# Designing a minibinder against Ten1

The target is Ten1, a telomere-protecting protein of the fission yeast Schizosaccharomyces pombe. The site is a helix near its C-terminus, along with neighboring strands and loops. The starting design, a 66-residue minibinder, meets it with helices 2 and 3 and the loop between them.

Target sequence: MDSAKLIFINQINDCKDGQKLRFLGCVQSYKNGILRLIDGSSSVTCDVTVVLPDVSIQKHEWLNIVGRKRQDGIVDVLLIRSAVGINLPRYRQMVSERQKCD

Starting design: MSEKYRELLEKAEELMKDKNKNIKEIKDELSDIAEEFLASTRDAEDEESEKVFKKFIEYFRELRKR

The predicted pose of the binder on its target:
């Protein structure tokens, strides 16, 4: 089974190592292949060195991430998409409703 | 209704009726369709997009009950 688990950033630490994840986050910093994303008071460090994204990454930009959780809590990124202009309340409700189906 | 919204709703409706897919497949695919809808409504907050969004929420709630 290779589908990504749809989660919020504050839930990443509860996921199993190696779990394929999908989440939304706001760029706090991007330097030397390391992307720091935030959502409220929660944050995650993402390693994007394998992907080398074609998308311009700007501080404060919202991104949709697919990646795998590492043992140390860093996410190895597999896909990045821009989420500029996304309706955050709708996205959050969609994630919550999907999770209730688990 | 936008042609894109109609296409996405039709996909979701067909998915909800697909007898050849298990519940996990339906949930995951519905999430993909909903994500595409949300990407297509970037900056949109009109009545049409709200109705479509609520339909996706209703589908997830229906899946929870299966």
């Amino acid at each position: 089974m290779d589908s990504a688990k749809l989660i919020f950033i504050n839930q990443i630490n509860d996921c199993k190592d190696g779990q394929k994840l999908r989440f939304l986050g706001c760029v706090q910093s991007y330097k030397n292949g390391i992307l720091r994303l935030i959502d409220g008071s929660s944050s995650v460090t993402c390693d994007v060195t394998v992907v080398l994204p074609d998308v311009s990454i700007q501080k404060h930009e919202w991104l949709n991430i697919v990646g795998r959780k590492r043992q140390d809590g860093i996410v190895d990124v597999l896909l990045i998409r821009s989420a500029v202009g996304i309706n955050l309340p709708r996205y959050r409700q969609m994630v919550s409703e999907r999770q209730k189906c688990d | 209704m936008s042609e894109k919204y109609r296409e996405l709703l039709e996909k979701a409706e067909e998915l909800m009726k697909d007898k050849n897919k298990n519940i996990k497949e339906i949930k995951d695919e519905l999430s993909d369709i909903a994500e595409e809808f949300l990407a297509s409504t970037r900056d949109a907050e009109d009545e049409e997009s709200e109705k479509v969004f609520k339909k996706f929420i209703e589908y997830f709630r229906e899946l929870r009950k299966r």

All structures and binding outcomes here are computed predictions, and none has been measured. Each step mutates the binder and is compared with the best design so far.

## Step 1: p.Lys24Glu and p.Arg42Gly

Binder Lys24, on helix 2, grazes target Ser3, and loop residue Arg42 rests against target Gly85. What follows from reversing one charge and removing the other?

Result: The modelled interaction is about the same, and the pair is dropped. Gly42 makes a backbone hydrogen bond to target Asn87, perhaps offsetting packing lost elsewhere.

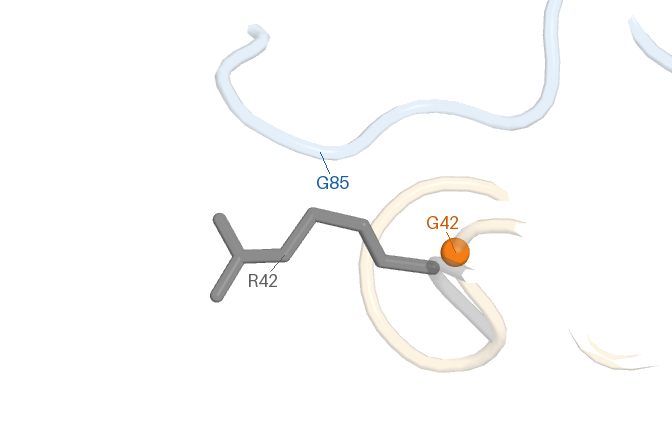
Close-up of p.Arg42Gly near target Gly85, with the old binder laid onto the new pose, the old residue gray, the new orange and the target blue. Throughout, dashed lines are the polar contacts of just the one model drawn; the discussion ignores those that don't recur across predictions.

## Step 2: p.Lys27Leu and p.Arg42Gly

On helix 2, binder Lys27 lies against target Arg98 and Cys101 and hydrogen-bonds to the latter's backbone. Binder Arg42 still touches target Gly85. How do leucine and glycine compare?

Result: The modelled interaction gets stronger, and both mutations are kept. Leu27 retains the packing, while Gly42 forms backbone hydrogen bonds with target Gly85 and Asn87. Removing a positive charge beside target Arg98 may help, though neither mutation is tested alone.

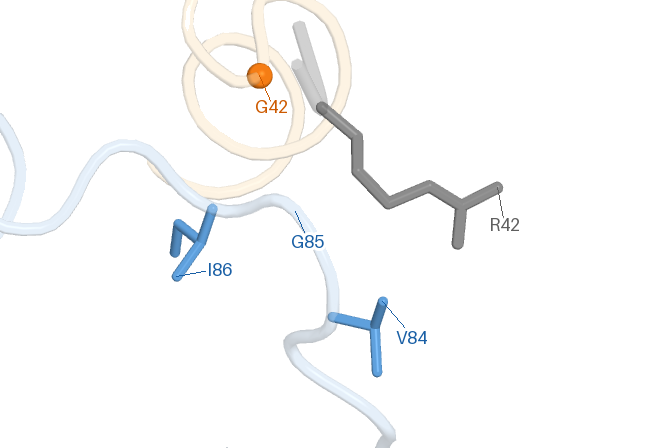
The p.Arg42Gly site with target Val84, Gly85 and Ile86.

## Step 3: p.Glu50Gln

Binder Glu50, on helix 3, forms a salt bridge with target Arg90. What does a neutral amide of similar size do?

Result: The modelled interaction hardly changes, so glutamate stays. Gln50 only brushes the arginine, suggesting that this bridge adds little, as is common where water competes for surface charges.

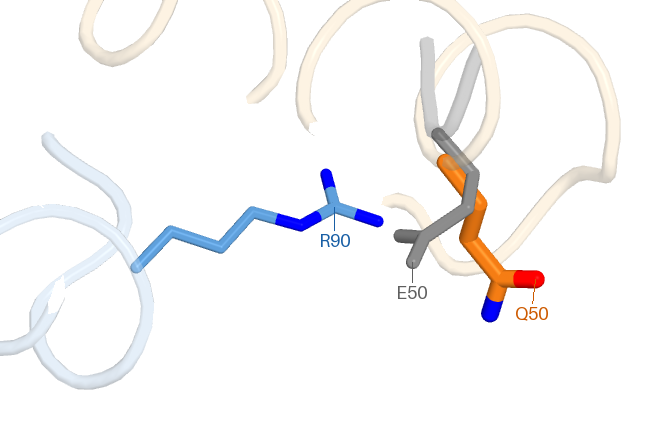
Mutation p.Glu50Gln beside target Arg90.

## Step 4: p.Glu35His, p.Ile57Gln and p.Arg64Gln

Binder Glu35, on helix 2, pairs with the target's Arg22 and Arg81, hydrogen-bonds to its Asn64 and touches its Tyr91. On helix 3, Ile57 contacts target Gln93 and Glu97, and Arg64 contacts target Lys100 and Cys101. How do these polar replacements fare?

Result: The modelled interaction gets weaker, and all are discarded. His35 keeps the hydrogen bond without the salt bridges, Gln57 makes only glancing contact, and Gln64 hydrogen-bonds to target Glu97. Lost packing or charge pairing may outweigh the gains, but the effects cannot be separated.

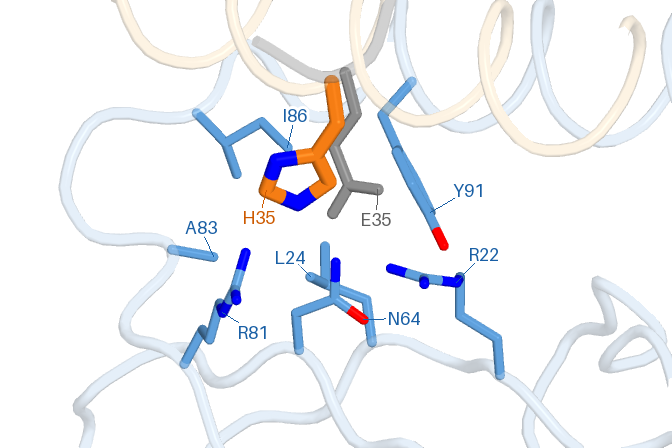
Mutation p.Glu35His among target Arg22, Asn64, Arg81, Ile86 and Tyr91.

## Step 5: p.Ser49Thr

Binder Ser49, on helix 3, hydrogen-bonds to target Arg90. Does an added methyl group matter?

Result: There is no real change in the modelled interaction, and serine remains. Thr49 loses the bond, but binder Thr41 gains one to the same arginine, which may compensate.

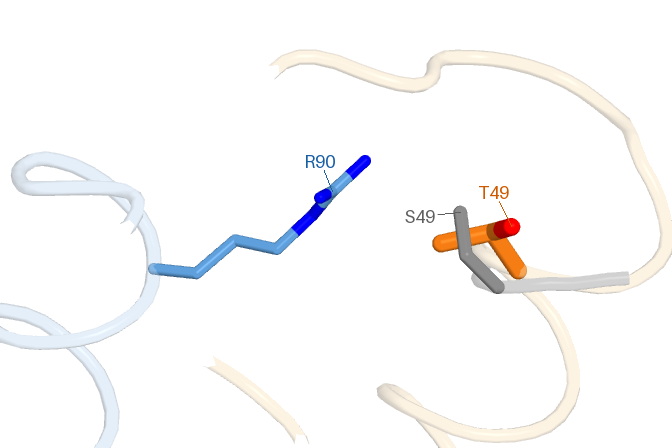
Mutation p.Ser49Thr near target Arg90.

## Step 6: p.Ala34Thr

From helix 2, binder Ala34 just reaches target Met94. What happens with the larger threonine?

Result: The modelled interaction gets slightly stronger, and the mutation is carried forward. Thr34 packs against the methionine, probably filling space that alanine leaves open, although binder Leu38 loses its own contact there.

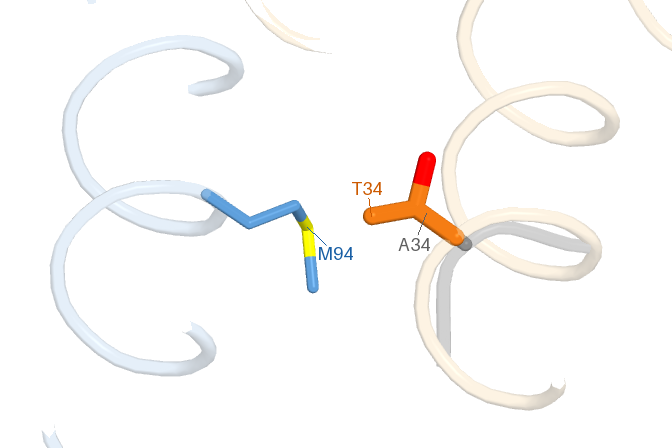
Mutation p.Ala34Thr beside target Met94.

## Step 7: p.Glu35Ile and p.Ala44Ile

Binder Glu35 now bonds with the target's Arg22 and Asn64 and lies against its Tyr91 and Met94. Loop residue Ala44 has a backbone hydrogen bond to target Arg90. What does isoleucine do at both positions?

Result: The modelled interaction holds level, and neither is adopted. Ile35 keeps the packing without the polar bonds, and Ile44 scarcely meets target Arg90. The glutamate's charge therefore seems dispensable.

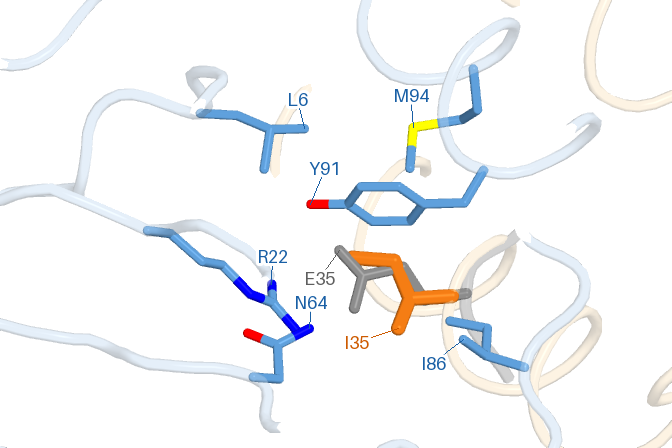
Mutation p.Glu35Ile with target Arg22, Asn64, Tyr91 and Met94.

## Step 8: p.Phe60Gln

The ring of binder Phe60, on helix 3, covers target Met94, Glu97 and Arg98. How does a polar side chain compare?

Result: A slightly weaker modelled interaction leaves phenylalanine in place. Gln60 hydrogen-bonds to the methionine's backbone and still touches the other residues. That bond apparently does not repay the loss of nonpolar packing against the methionine.

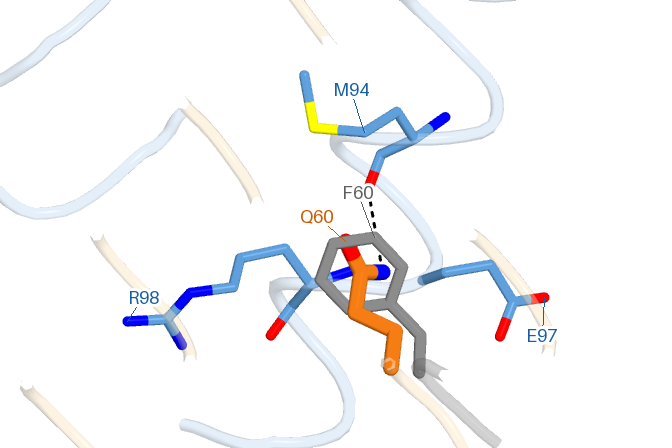
Mutation p.Phe60Gln facing target Met94, Glu97 and Arg98.

## Step 9: p.Gly42Gln and p.Arg64Glu

Binder Gly42 has a backbone hydrogen bond to target Asn87, while Arg64 touches target Cys101 and the like-charged Lys100. What comes of adding a loop side chain and reversing that charge?

Result: The modelled interaction stays much the same, so both are dropped. Gln42 trades the bond for contact with target Gly85. Glu64 still touches the lysine but sits near target Glu97, possibly exchanging one repulsion for another.

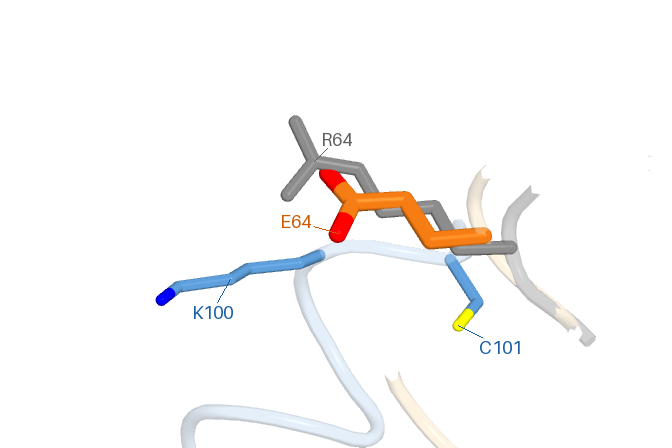
Mutation p.Arg64Glu near target Lys100 and Cys101.

## Step 10: p.Asp28Glu

Binder Asp28, on helix 2, has a hydrogen bond to target Ser3 and a salt bridge to target Arg98. What if the acid is one carbon longer?

Result: Little changes in the modelled interaction, and aspartate stays. Glu28 loses both links and only skims the target's N-terminus, so they probably contribute little.

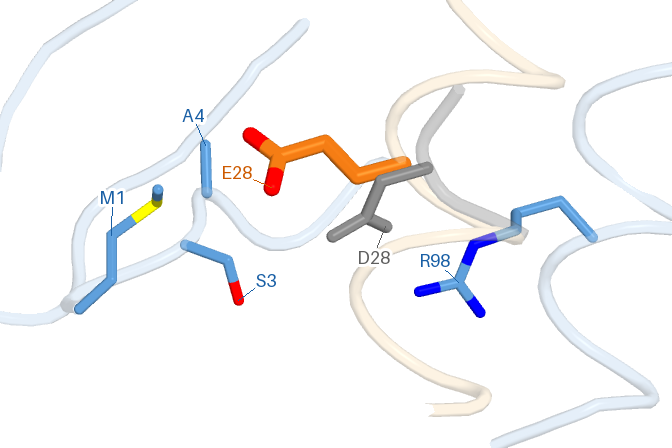
Mutation p.Asp28Glu with target Met1, Ser3, Ala4 and Arg98.

## Step 11: p.Phe53Asn

Binder Phe53, on helix 3, leans on target Arg90 and Gln93. How does a small amide fare in its place?

Result: The modelled interaction is essentially unchanged, and the mutation is set aside. Asn53 still packs against the arginine and hydrogen-bonds to the glutamine. These polar neighbors seem to accept either kind of side chain.

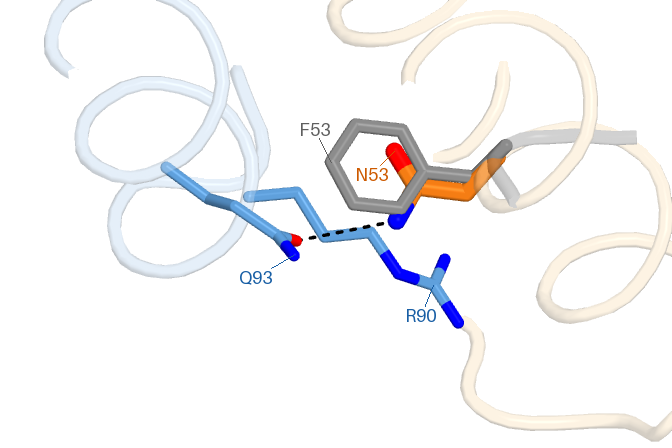
Mutation p.Phe53Asn beside target Arg90 and Gln93.

## Step 12: p.Ser31Val

Binder Ser31, on helix 2, lightly touches target Leu6, Met94 and Arg98. What does a branched, nonpolar residue do here?

Result: Valine makes the modelled interaction stronger and is kept. It packs against all these neighbors, although binder Asp28 loses its salt bridge. Leucine, methionine and the hydrocarbon stem of arginine likely suit methyl groups better than a hydroxyl.

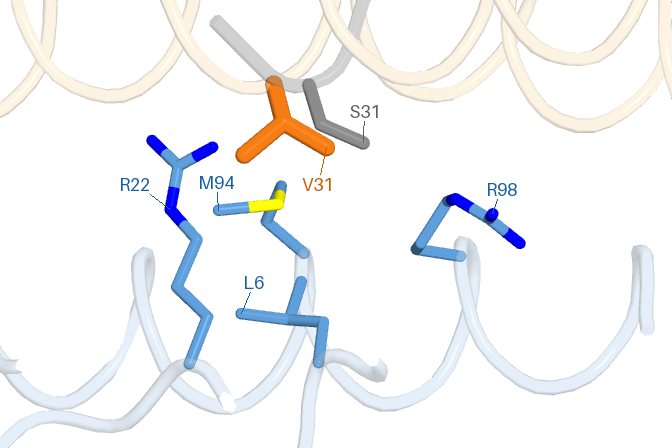
Mutation p.Ser31Val among target Leu6, Arg22, Met94 and Arg98.

## Step 13: p.Glu3Lys, p.Glu35Ile and p.Ala39Ile

Binder Glu3, on helix 1, has no lasting target contact. On helix 2, Glu35 engages target Arg22, Asn64 and Tyr91, and Ala39 grazes target Gly85 and Ile86. What do a lysine and two isoleucines bring?

Result: The modelled interaction becomes slightly stronger, and all are carried forward. Ile35 lies against target Tyr91 and Met94, Ile39 meets target Ala83 and Ile86, and Lys3 finds no steady partner. Broader nonpolar contact is a plausible cause, though no single mutation can be credited.

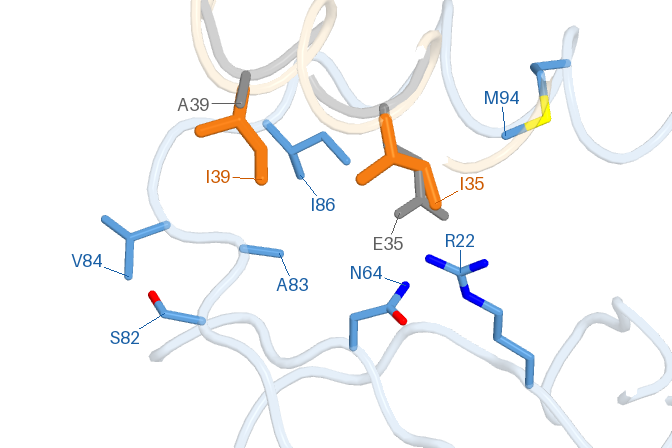
Mutations p.Glu35Ile and p.Ala39Ile with target Arg22, Asn64, Ala83, Ile86 and Met94.

## Step 14: p.Gly42Tyr, p.Ile57Glu and p.Arg64Tyr

Binder Gly42 bonds to target Asn87, Ile57 rests on target Glu97, and Arg64 touches target Lys100 and Cys101. What is the effect of two aromatic rings and an acid?

Result: The modelled interaction gets weaker, and the set is discarded. Tyr42 has no steady contact, Glu57 puts negative charge beside target Glu97, and Tyr64 preserves the packing. Repulsion and the lost loop bond are both plausible causes.

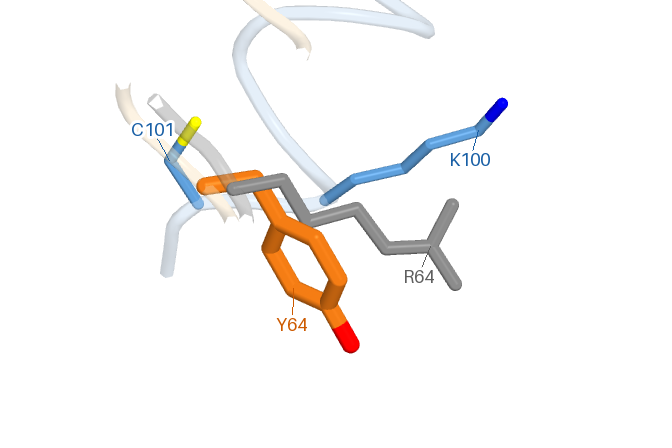
Mutation p.Arg64Tyr near target Lys100 and Cys101.

## Step 15: p.Ile39Val and p.Ala44Val

Binder Ile39 packs against target Ala83 and Ile86, while loop residue Ala44 brushes target Asn87 and Arg90. How does valine serve at each?

Result: The modelled interaction comes out slightly weaker, so neither is kept. Val39 no longer reaches target Ala83, and Val44 makes a backbone hydrogen bond to target Arg90. The shorter reach may be responsible, but it is not tested alone.

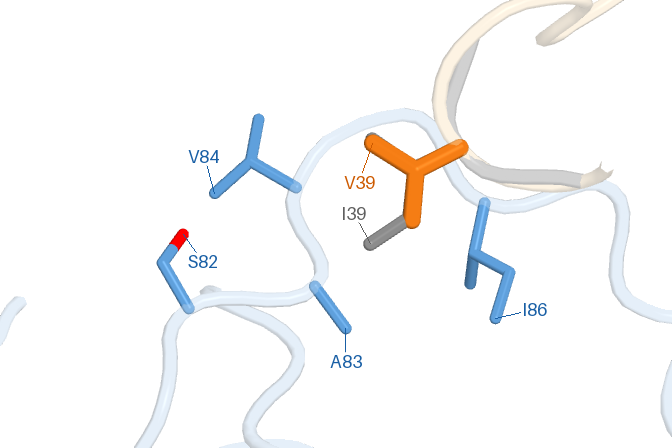
Mutation p.Ile39Val with target Ser82, Ala83, Val84 and Ile86.

## Step 16: p.Arg61Ala

Binder Arg61, on helix 3, lies against target Glu97 and forms a salt bridge with it. What if the side chain is cut to a methyl group?

Result: The modelled interaction is about as strong as before, and arginine remains. Ala61 loses the contact and nothing replaces it, suggesting that this bridge is expendable.

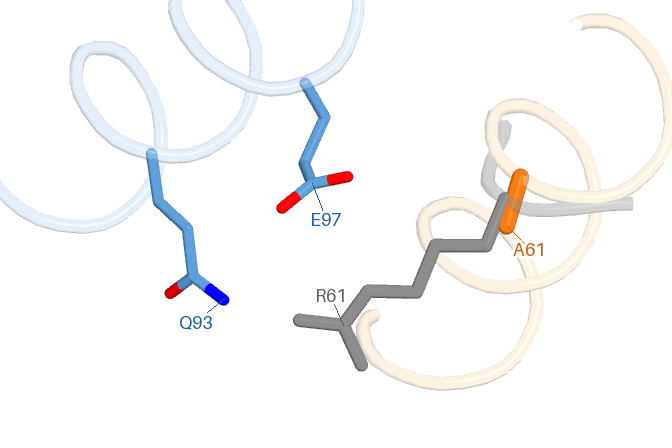
Mutation p.Arg61Ala near target Gln93 and Glu97.

## Step 17: p.Asn22Ser and p.Asp43Ser

In the binder's loops, Asn22 has no steady target partner and Asp43 just reaches target Asn87. Do serines make a difference?

Result: They leave the modelled interaction much as it is and are dropped. Ser22 stays out of contact and Ser43 only grazes target Gly85 and Asn87, so both positions appear peripheral.

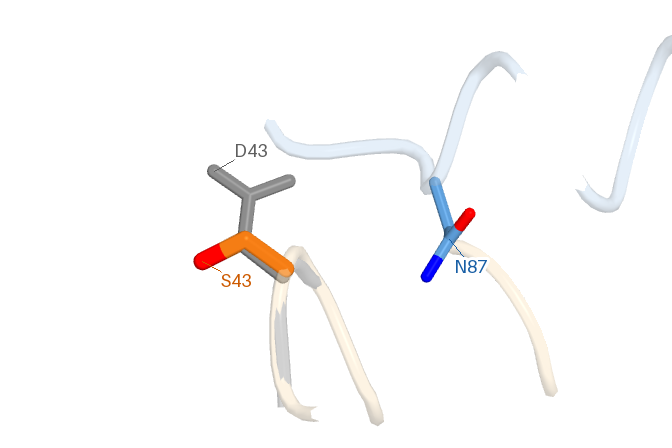
Mutation p.Asp43Ser beside target Asn87.

## Step 18: p.Asp28Ser

Binder Asp28 now has only its hydrogen bond to target Ser3. How does a smaller, uncharged residue compare?

Result: The modelled interaction barely shifts, and aspartate is retained. Ser28 gives up the bond and brushes target Arg22. As in step 10, this position seems to matter little.

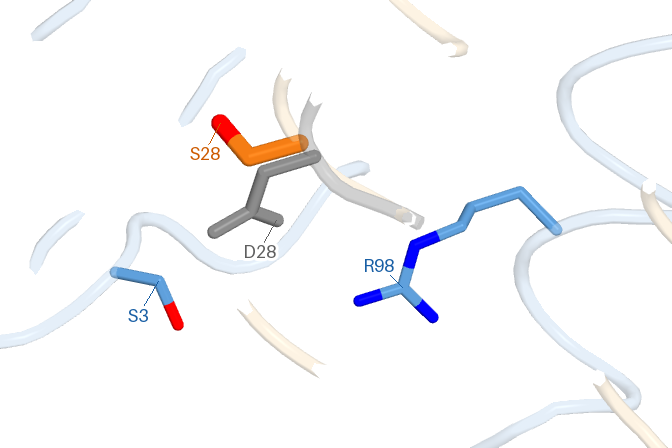
Mutation p.Asp28Ser with target Ser3 and Arg98.

## Step 19: p.Ser49Thr

Binder Ser49 still hydrogen-bonds to target Arg90. What does threonine do now that helix 2 has changed?

Result: Again the modelled interaction is about the same, and serine stays. Thr49 loses the bond, while binder Ile57 gains contact with target Gln93 and Met94. The bond appears to be optional.

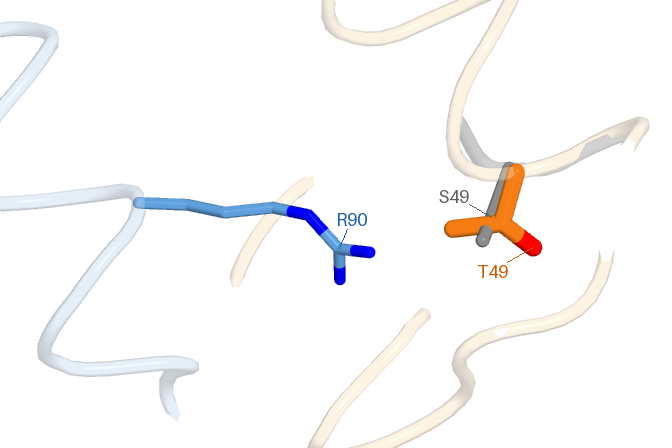
Mutation p.Ser49Thr next to target Arg90.

## The final design

The best design overall comes from step 13 and carries p.Glu3Lys, p.Lys27Leu, p.Ser31Val, p.Ala34Thr, p.Glu35Ile, p.Ala39Ile and p.Arg42Gly. Its modelled interaction is far stronger than the starting design's, and its interface is predicted with confidence.

Final sequence: MSKKYRELLEKAEELMKDKNKNIKEILDELVDITIEFLISTGDAEDEESEKVFKKFIEYFRELRKR

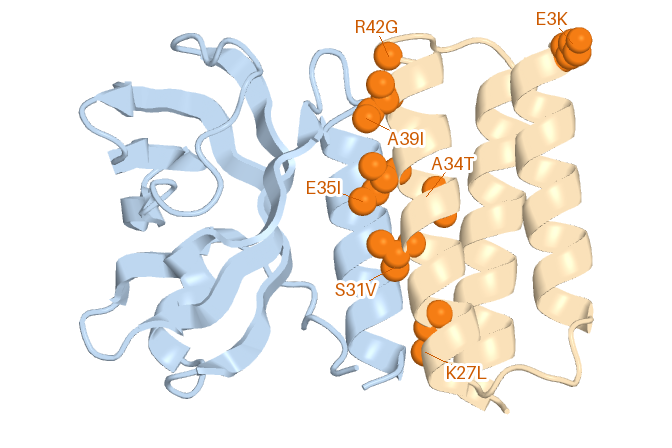
The whole final complex, with the target pale blue, the binder pale orange and side chains that differ from the start as orange spheres.

## What Ten1 wants from a binder

The predictions favor a largely nonpolar face on binder helix 2. The clearest evidence is for Val31, against target Leu6, Met94 and Arg98, with a smaller gain from Thr34 on the same methionine. On helix 3, Phe60 also covers that methionine and is slightly preferred to glutamine.

Other favored residues are supported only in combination: Leu27 against target Arg98 and Cys101, Ile35 against target Tyr91 and Met94, and Ile39 reaching target Ala83 and Ile86. The same holds for loop residue Gly42, with its backbone hydrogen bond to target Asn87.

The polar bonds of binder positions 28, 49, 50 and 61 can each be lost at little predicted cost, and position 53 accepts an amide. The predictions lean against shortening Ile39 or making Ile57 polar, including an acid beside target Glu97, although these changes are only seen alongside others. Overall, they favor close packing around target Met94 and Ile86 over reliance on surface salt bridges.